The target was profilin-A, a small actin-binding protein from the slime mould Physarum polycephalum.

Target sequence: SWQAYVDDQLVGTGHVIGAAIIGHDGNVWASKNLSLKAGEGAKIVNGFKDSASVLSGGIFVDGQKYLTIKADDKSIYGKKGAGGVVLVKTGQSVLIGHYNETIQPGQATTVVEKLADYLRENGY

Starting minibinder, 91 residues: GLEELKRELEKIALRINDAINKIEAAKGDKSEPIRELREAYEALREKVKEYREYLKENPGEVDEEDLIFLDNNVEYLEMVKKALEEAEANQ

The site comprised a short target helix, Ser51 to Gly57, and a strand, Lys65 to Ala71. The binder lay against it with its first and third helices. All structures and binding outcomes described here came from computation, and none was measured.

The first variant put glutamine in place of Asp71, threonine in place of Asn73 and aspartate in place of Glu75, and predicted binding was greatly reduced. In the third helix, Asn73 had hydrogen-bonded to the backbone and side chain of target Ser56, while Glu75 had formed a salt bridge with target Lys65 and touched Leu67. Shorter replacements may have fallen out of reach, but no reliable pose emerged.

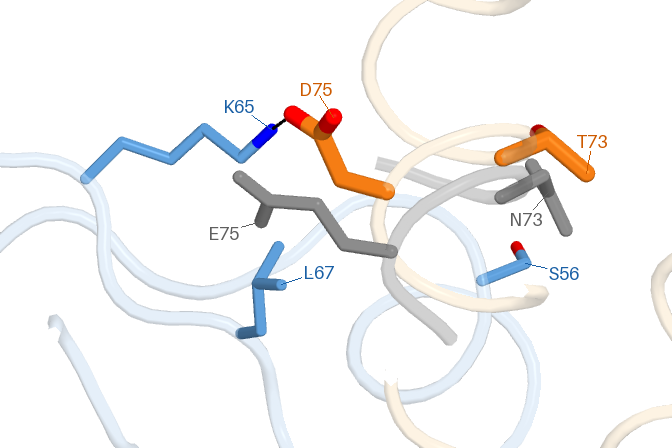
Aspartate in place of Glu75 and threonine in place of Asn73 near target Ser56, Lys65 and Leu67, with old side chains gray, new ones orange and target residues blue. Here and below, any dashes link polar atoms that lie close in one sampled model; the text counts only contacts that most of the models share.

With methionine in place of Glu10, aspartate in place of Gly60 and glutamate in place of Asp71, predicted affinity increased slightly. Met10, in the first helix, covered target Ala52, Ser53 and Ser56 just as glutamate had, and the other two made no lasting contact. The contacts left the gain unexplained, but this became the working design.

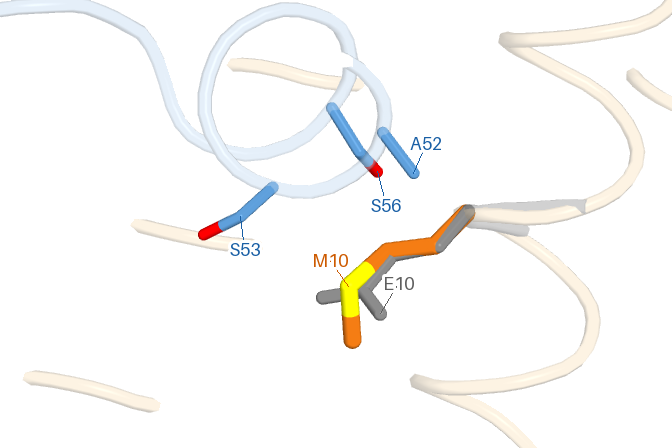
Methionine in place of Glu10 beside target Ala52, Ser53 and Ser56.

Glutamine in place of Leu9, isoleucine in place of Leu14 and valine in place of Glu75 were together predicted to be very harmful. Leu9 had only grazed target Ser56, whereas Leu14 had rested on Ser51 and Ala52. The variant could not be placed reliably; altered packing and valine's inability to form a salt bridge were both plausible causes.

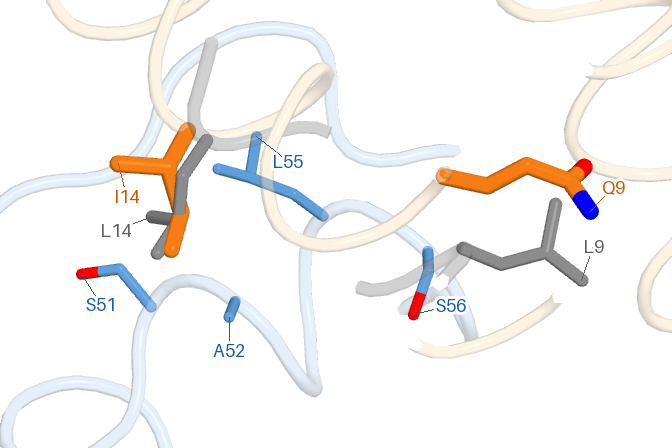
Isoleucine in place of Leu14 and glutamine in place of Leu9 near target Ser51, Ala52, Leu55 and Ser56.

Tyrosine in place of Asn72 was predicted to weaken binding severely. This third-helix asparagine had hydrogen-bonded to the target's Ser56 backbone and to Lys65. Tyrosine touched more of the target and bonded instead to the backbone of Leu55 and Thr68, but binder Met10 lost its packing against Ser56, Phe69 its packing against Gly57, and Asn73 its bond to the Ser56 side chain. The bulky ring probably pushed its neighbors out of position.

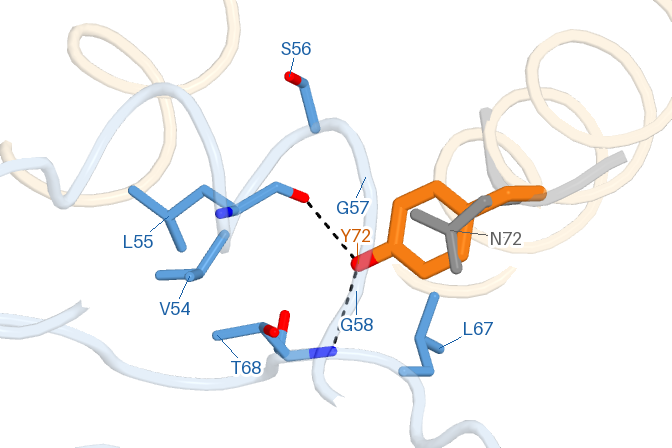
Tyrosine in place of Asn72 among target Leu55, Ser56, Gly57, Leu67 and Thr68.

Valine in place of Leu2 left predicted binding essentially unchanged and was not kept. Neither residue, at the start of the first helix, engaged the target, although binder Glu75 lost its contact with target Leu67.

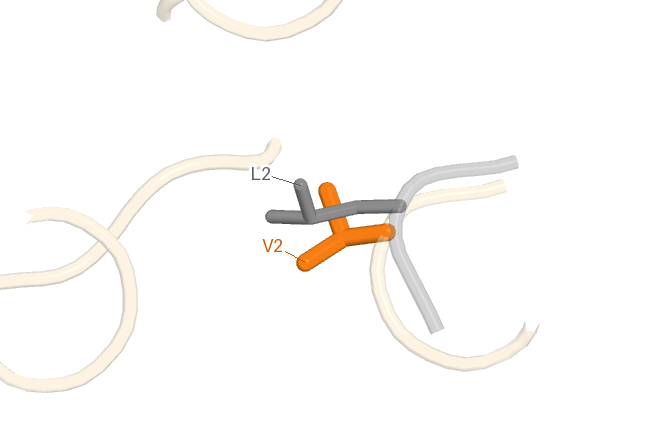
Valine in place of Leu2, with no target residue nearby.

Glutamine in place of Asn17 was predicted to be harmless, without a gain to carry forward. Both amides reached from the first helix to lie on target Leu55 and hydrogen-bond to the Ala71 backbone, suggesting room for a longer side chain.

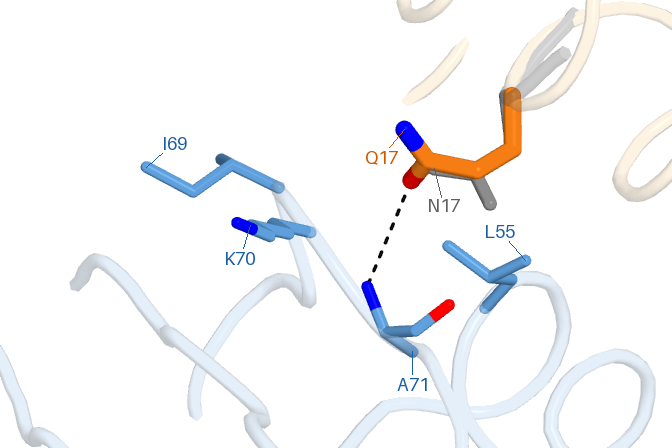
Glutamine in place of Asn17 near target Leu55, Lys70 and Ala71.

Histidine in place of Asn73, isoleucine in place of Glu75 and leucine in place of Tyr76 sharply decreased predicted affinity, leaving no dependable pose. The original residues had bonded to target Ser56, paired with Lys65 and covered Leu67. Disturbing the hold on both helix and strand may have been too costly.

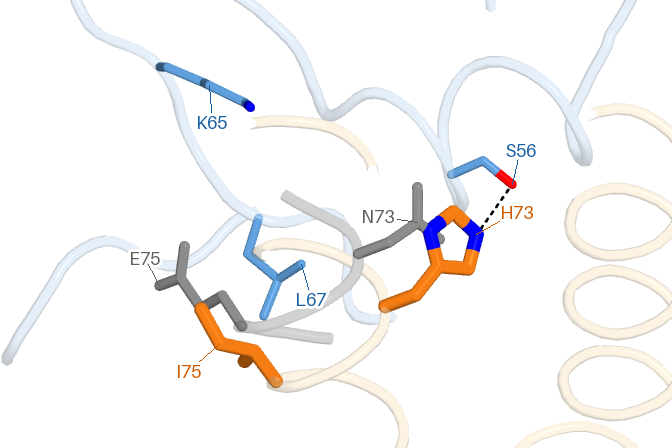
Histidine in place of Asn73 and isoleucine in place of Glu75 near target Ser56, Lys65 and Leu67.

With glutamate in place of Met10, serine in place of Ala13 and glutamate in place of Leu14, predicted binding was much reduced. All three positions had lain on the target helix, Ala13 against Leu55 and Ser56. A more polar face would be costlier to bury, though the new pose was too uncertain to confirm this explanation.

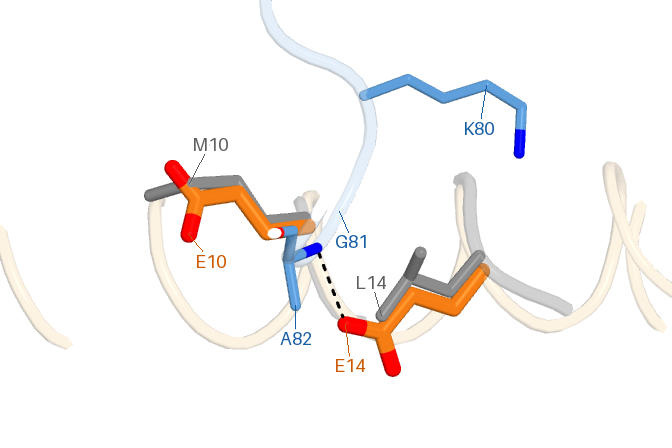
Glutamate in place of both Leu14 and Met10, with the old binder overlaid on the new pose near target Lys80, Gly81 and Ala82.

On its own, glutamate in place of Met10 left predicted affinity about level, and methionine stayed. Contacts with target Ala52, Ser53 and Ser56 persisted, and binder Ile68 picked up one with target Lys65. The preceding loss therefore probably involved binder position 13 or 14.

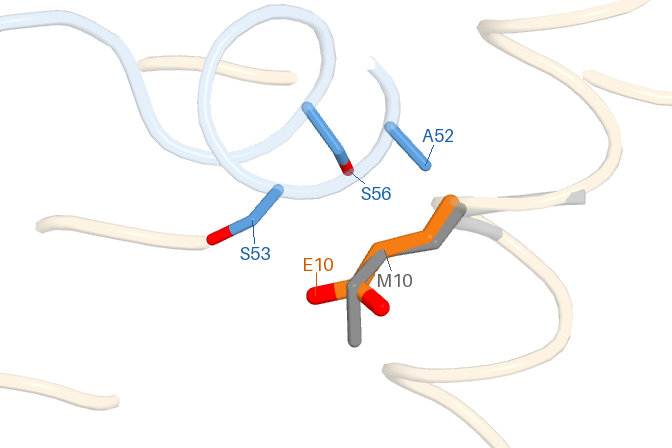
Glutamate in place of Met10 beside target Ala52, Ser53 and Ser56.

Valine in place of Asn17, aspartate in place of Asn21 and phenylalanine in place of Met79 were jointly predicted to be neutral and were not adopted. Valine still touched target Leu55 but could not bond to Ala71, aspartate lost a glancing contact with target Lys70, and phenylalanine took over methionine's place on target Leu67 and Ile69. Binder Met10, Ala13 and Leu14 also shed some packing. Either these losses mattered little or the ring offset them.

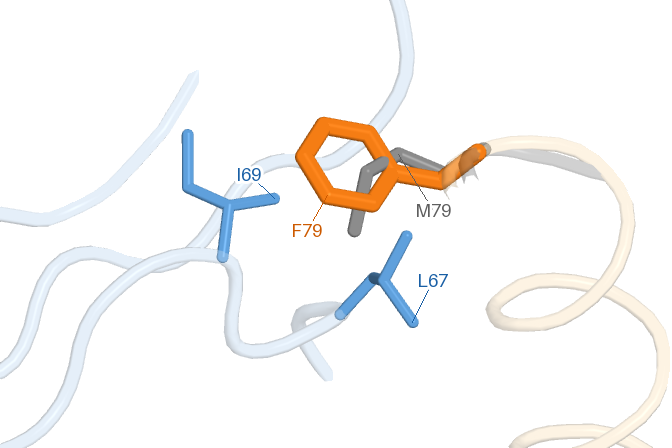
Phenylalanine in place of Met79 against target Leu67 and Ile69.

Lysine in place of both Arg7 and Leu14, with tyrosine in place of Met79, improved predicted binding and gave the new working design. Position 7 made no steady contact, and Lys14 only brushed the target helix where leucine had been seated. Tyr79 lay on target Leu67 and Ile69, an aliphatic patch that may suit a broad ring, although no mutation could be credited individually.

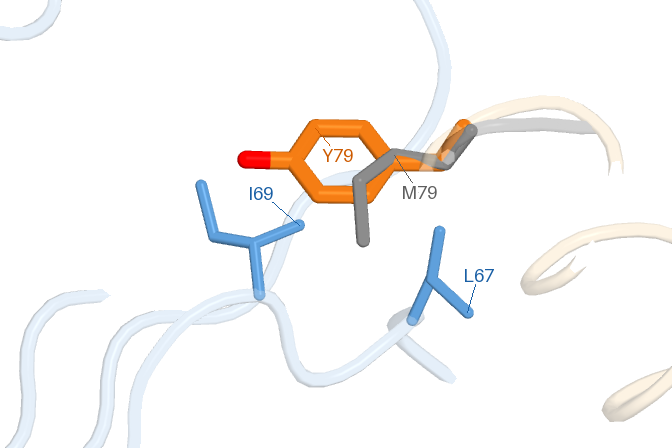
Tyrosine in place of Met79 against target Leu67 and Ile69.

In this background, glutamate in place of Met10 again made little difference to predicted binding and was set aside. Both residues covered target Ala52, Ser53 and Ser56, perhaps through their similar unbranched stems.

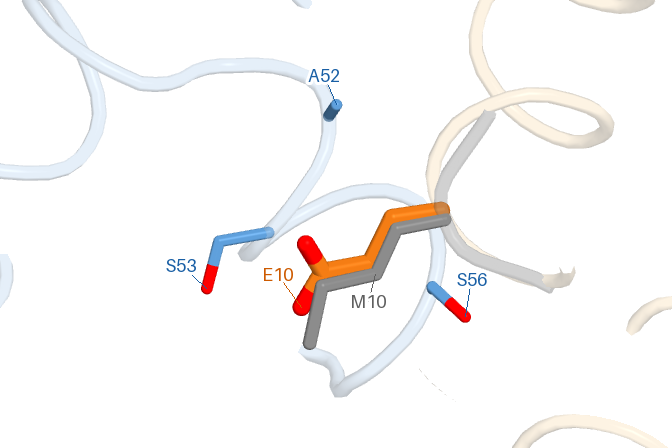
Glutamate in place of Met10 next to target Ala52, Ser53 and Ser56.

Leucine in place of Met10, valine in place of Ala13 and glutamate in place of Asn21 were predicted to weaken binding greatly. Asn21 had scarcely met target Lys70, while the other two had sat against the target helix. Branched side chains may have crowded that surface, but there was no trustworthy pose to inspect.

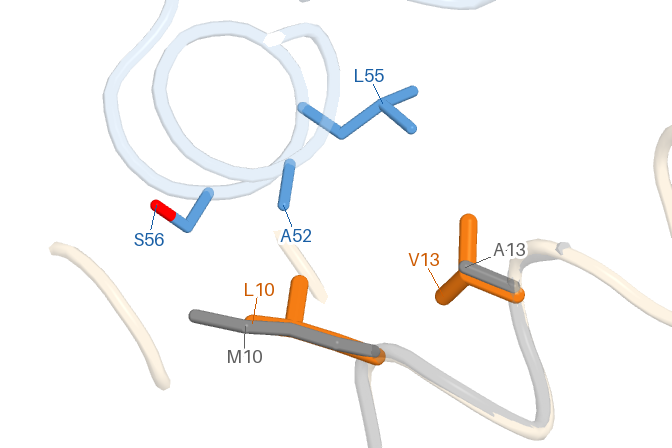
Leucine in place of Met10 and valine in place of Ala13, with the old binder overlaid on the new pose near target Ala52, Leu55 and Ser56.

For leucine in place of Met10, serine in place of Ala13 and threonine in place of Tyr76, predicted affinity fell steeply and the pose became uncertain. Besides changing the face against the target helix, this removed the ring that had covered target Leu67, a role threonine was probably too small to fill.

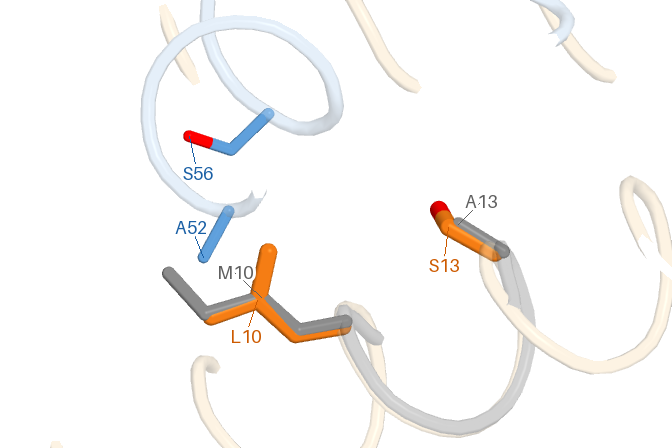
Leucine in place of Met10 and serine in place of Ala13, with the old binder overlaid on the new pose near target Ala52 and Ser56.

Phenylalanine in place of both Met10 and Glu75, with isoleucine in place of Tyr76, was predicted to be highly harmful. No convincing complex was found. The added hydrophobic surface apparently could not substitute for the salt bridge to target Lys65, the ring on Leu67 or the flexible side chain over Ala52.

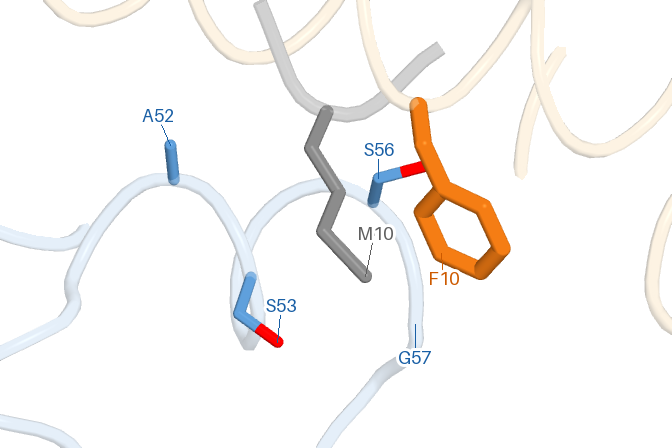
Phenylalanine in place of Met10 near target Ala52, Ser53, Ser56 and Gly57.

With glutamate in place of Met10, arginine in place of Glu42 and isoleucine in place of Ala83, predicted binding was about the same, so the working design stood. Glu10 kept the usual packing despite approaching the like charge of target Asp50. The other mutations, in the second and third helices, made no stable contact.

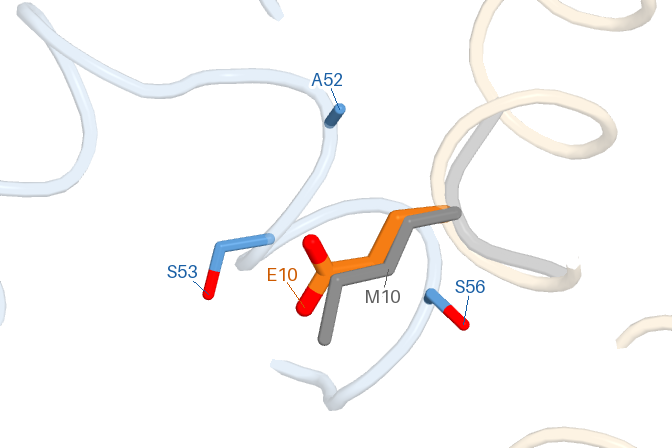
Glutamate in place of Met10 alongside target Ala52, Ser53 and Ser56.

Histidine in place of Asn17 was predicted to strengthen binding and entered the working design. It preserved the contact with target Leu55 and the hydrogen bond to the Ala71 backbone, while adding packing against Lys70 and Ala71. The imidazole probably helped by combining a hydrogen-bonding nitrogen with a flat surface broader than an amide.

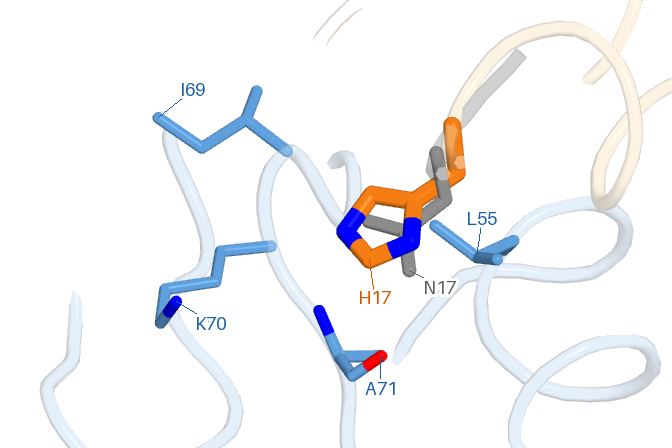
Histidine in place of Asn17 among target Leu55, Ile69, Lys70 and Ala71.

Leucine in place of Met10, threonine in place of Ala13 and aspartate in place of His17 greatly reduced predicted binding, and no pose was credible. Aspartate lacked the ring that had met target Leu55, Lys70 and Ala71, and branching at the other two positions may have crowded the target helix.

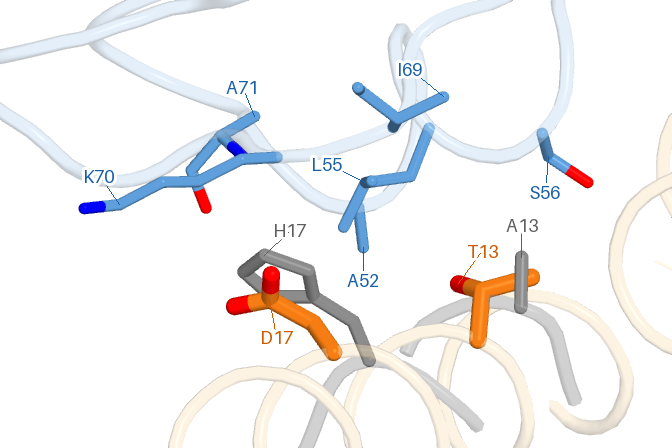
Aspartate in place of His17 and threonine in place of Ala13 near target Leu55, Ser56, Lys70 and Ala71.

The best design, with predicted binding far above that of the start, carried the new residues Lys7, Met10, Lys14, His17, Asp60, Glu71 and Tyr79.

Its sequence: GLEELKKELMKIAKRIHDAINKIEAAKGDKSEPIRELREAYEALREKVKEYREYLKENPDEVDEEDLIFLENNVEYLEYVKKALEEAEANQ

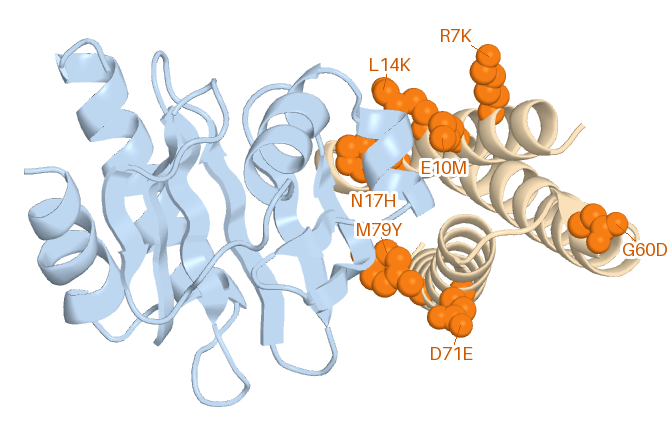
The final complex, with the target pale blue, the binder pale orange and side chains that differ from the start as orange spheres.

The predictions favored a binder that held the target's helix and strand together. On its third helix, that meant compact amides at 72 and 73 bonding to target Ser56, glutamate at 75 pairing with target Lys65, and tyrosines at 76 and 79 over the target's Leu67 and Ile69 patch, supported by packing from binder Ile68 and Phe69. On its first helix, they favored a small alanine at 13 and histidine at 17, the only gain traced to a single mutation, while position 10 accepted methionine or glutamate. The clearest thing to avoid was a bulky ring at 72. Replacing binder Ala13, Asn73, Glu75 or Tyr76, or putting leucine or phenylalanine at 10, always accompanied large predicted losses, although these mutations were only tested in combinations.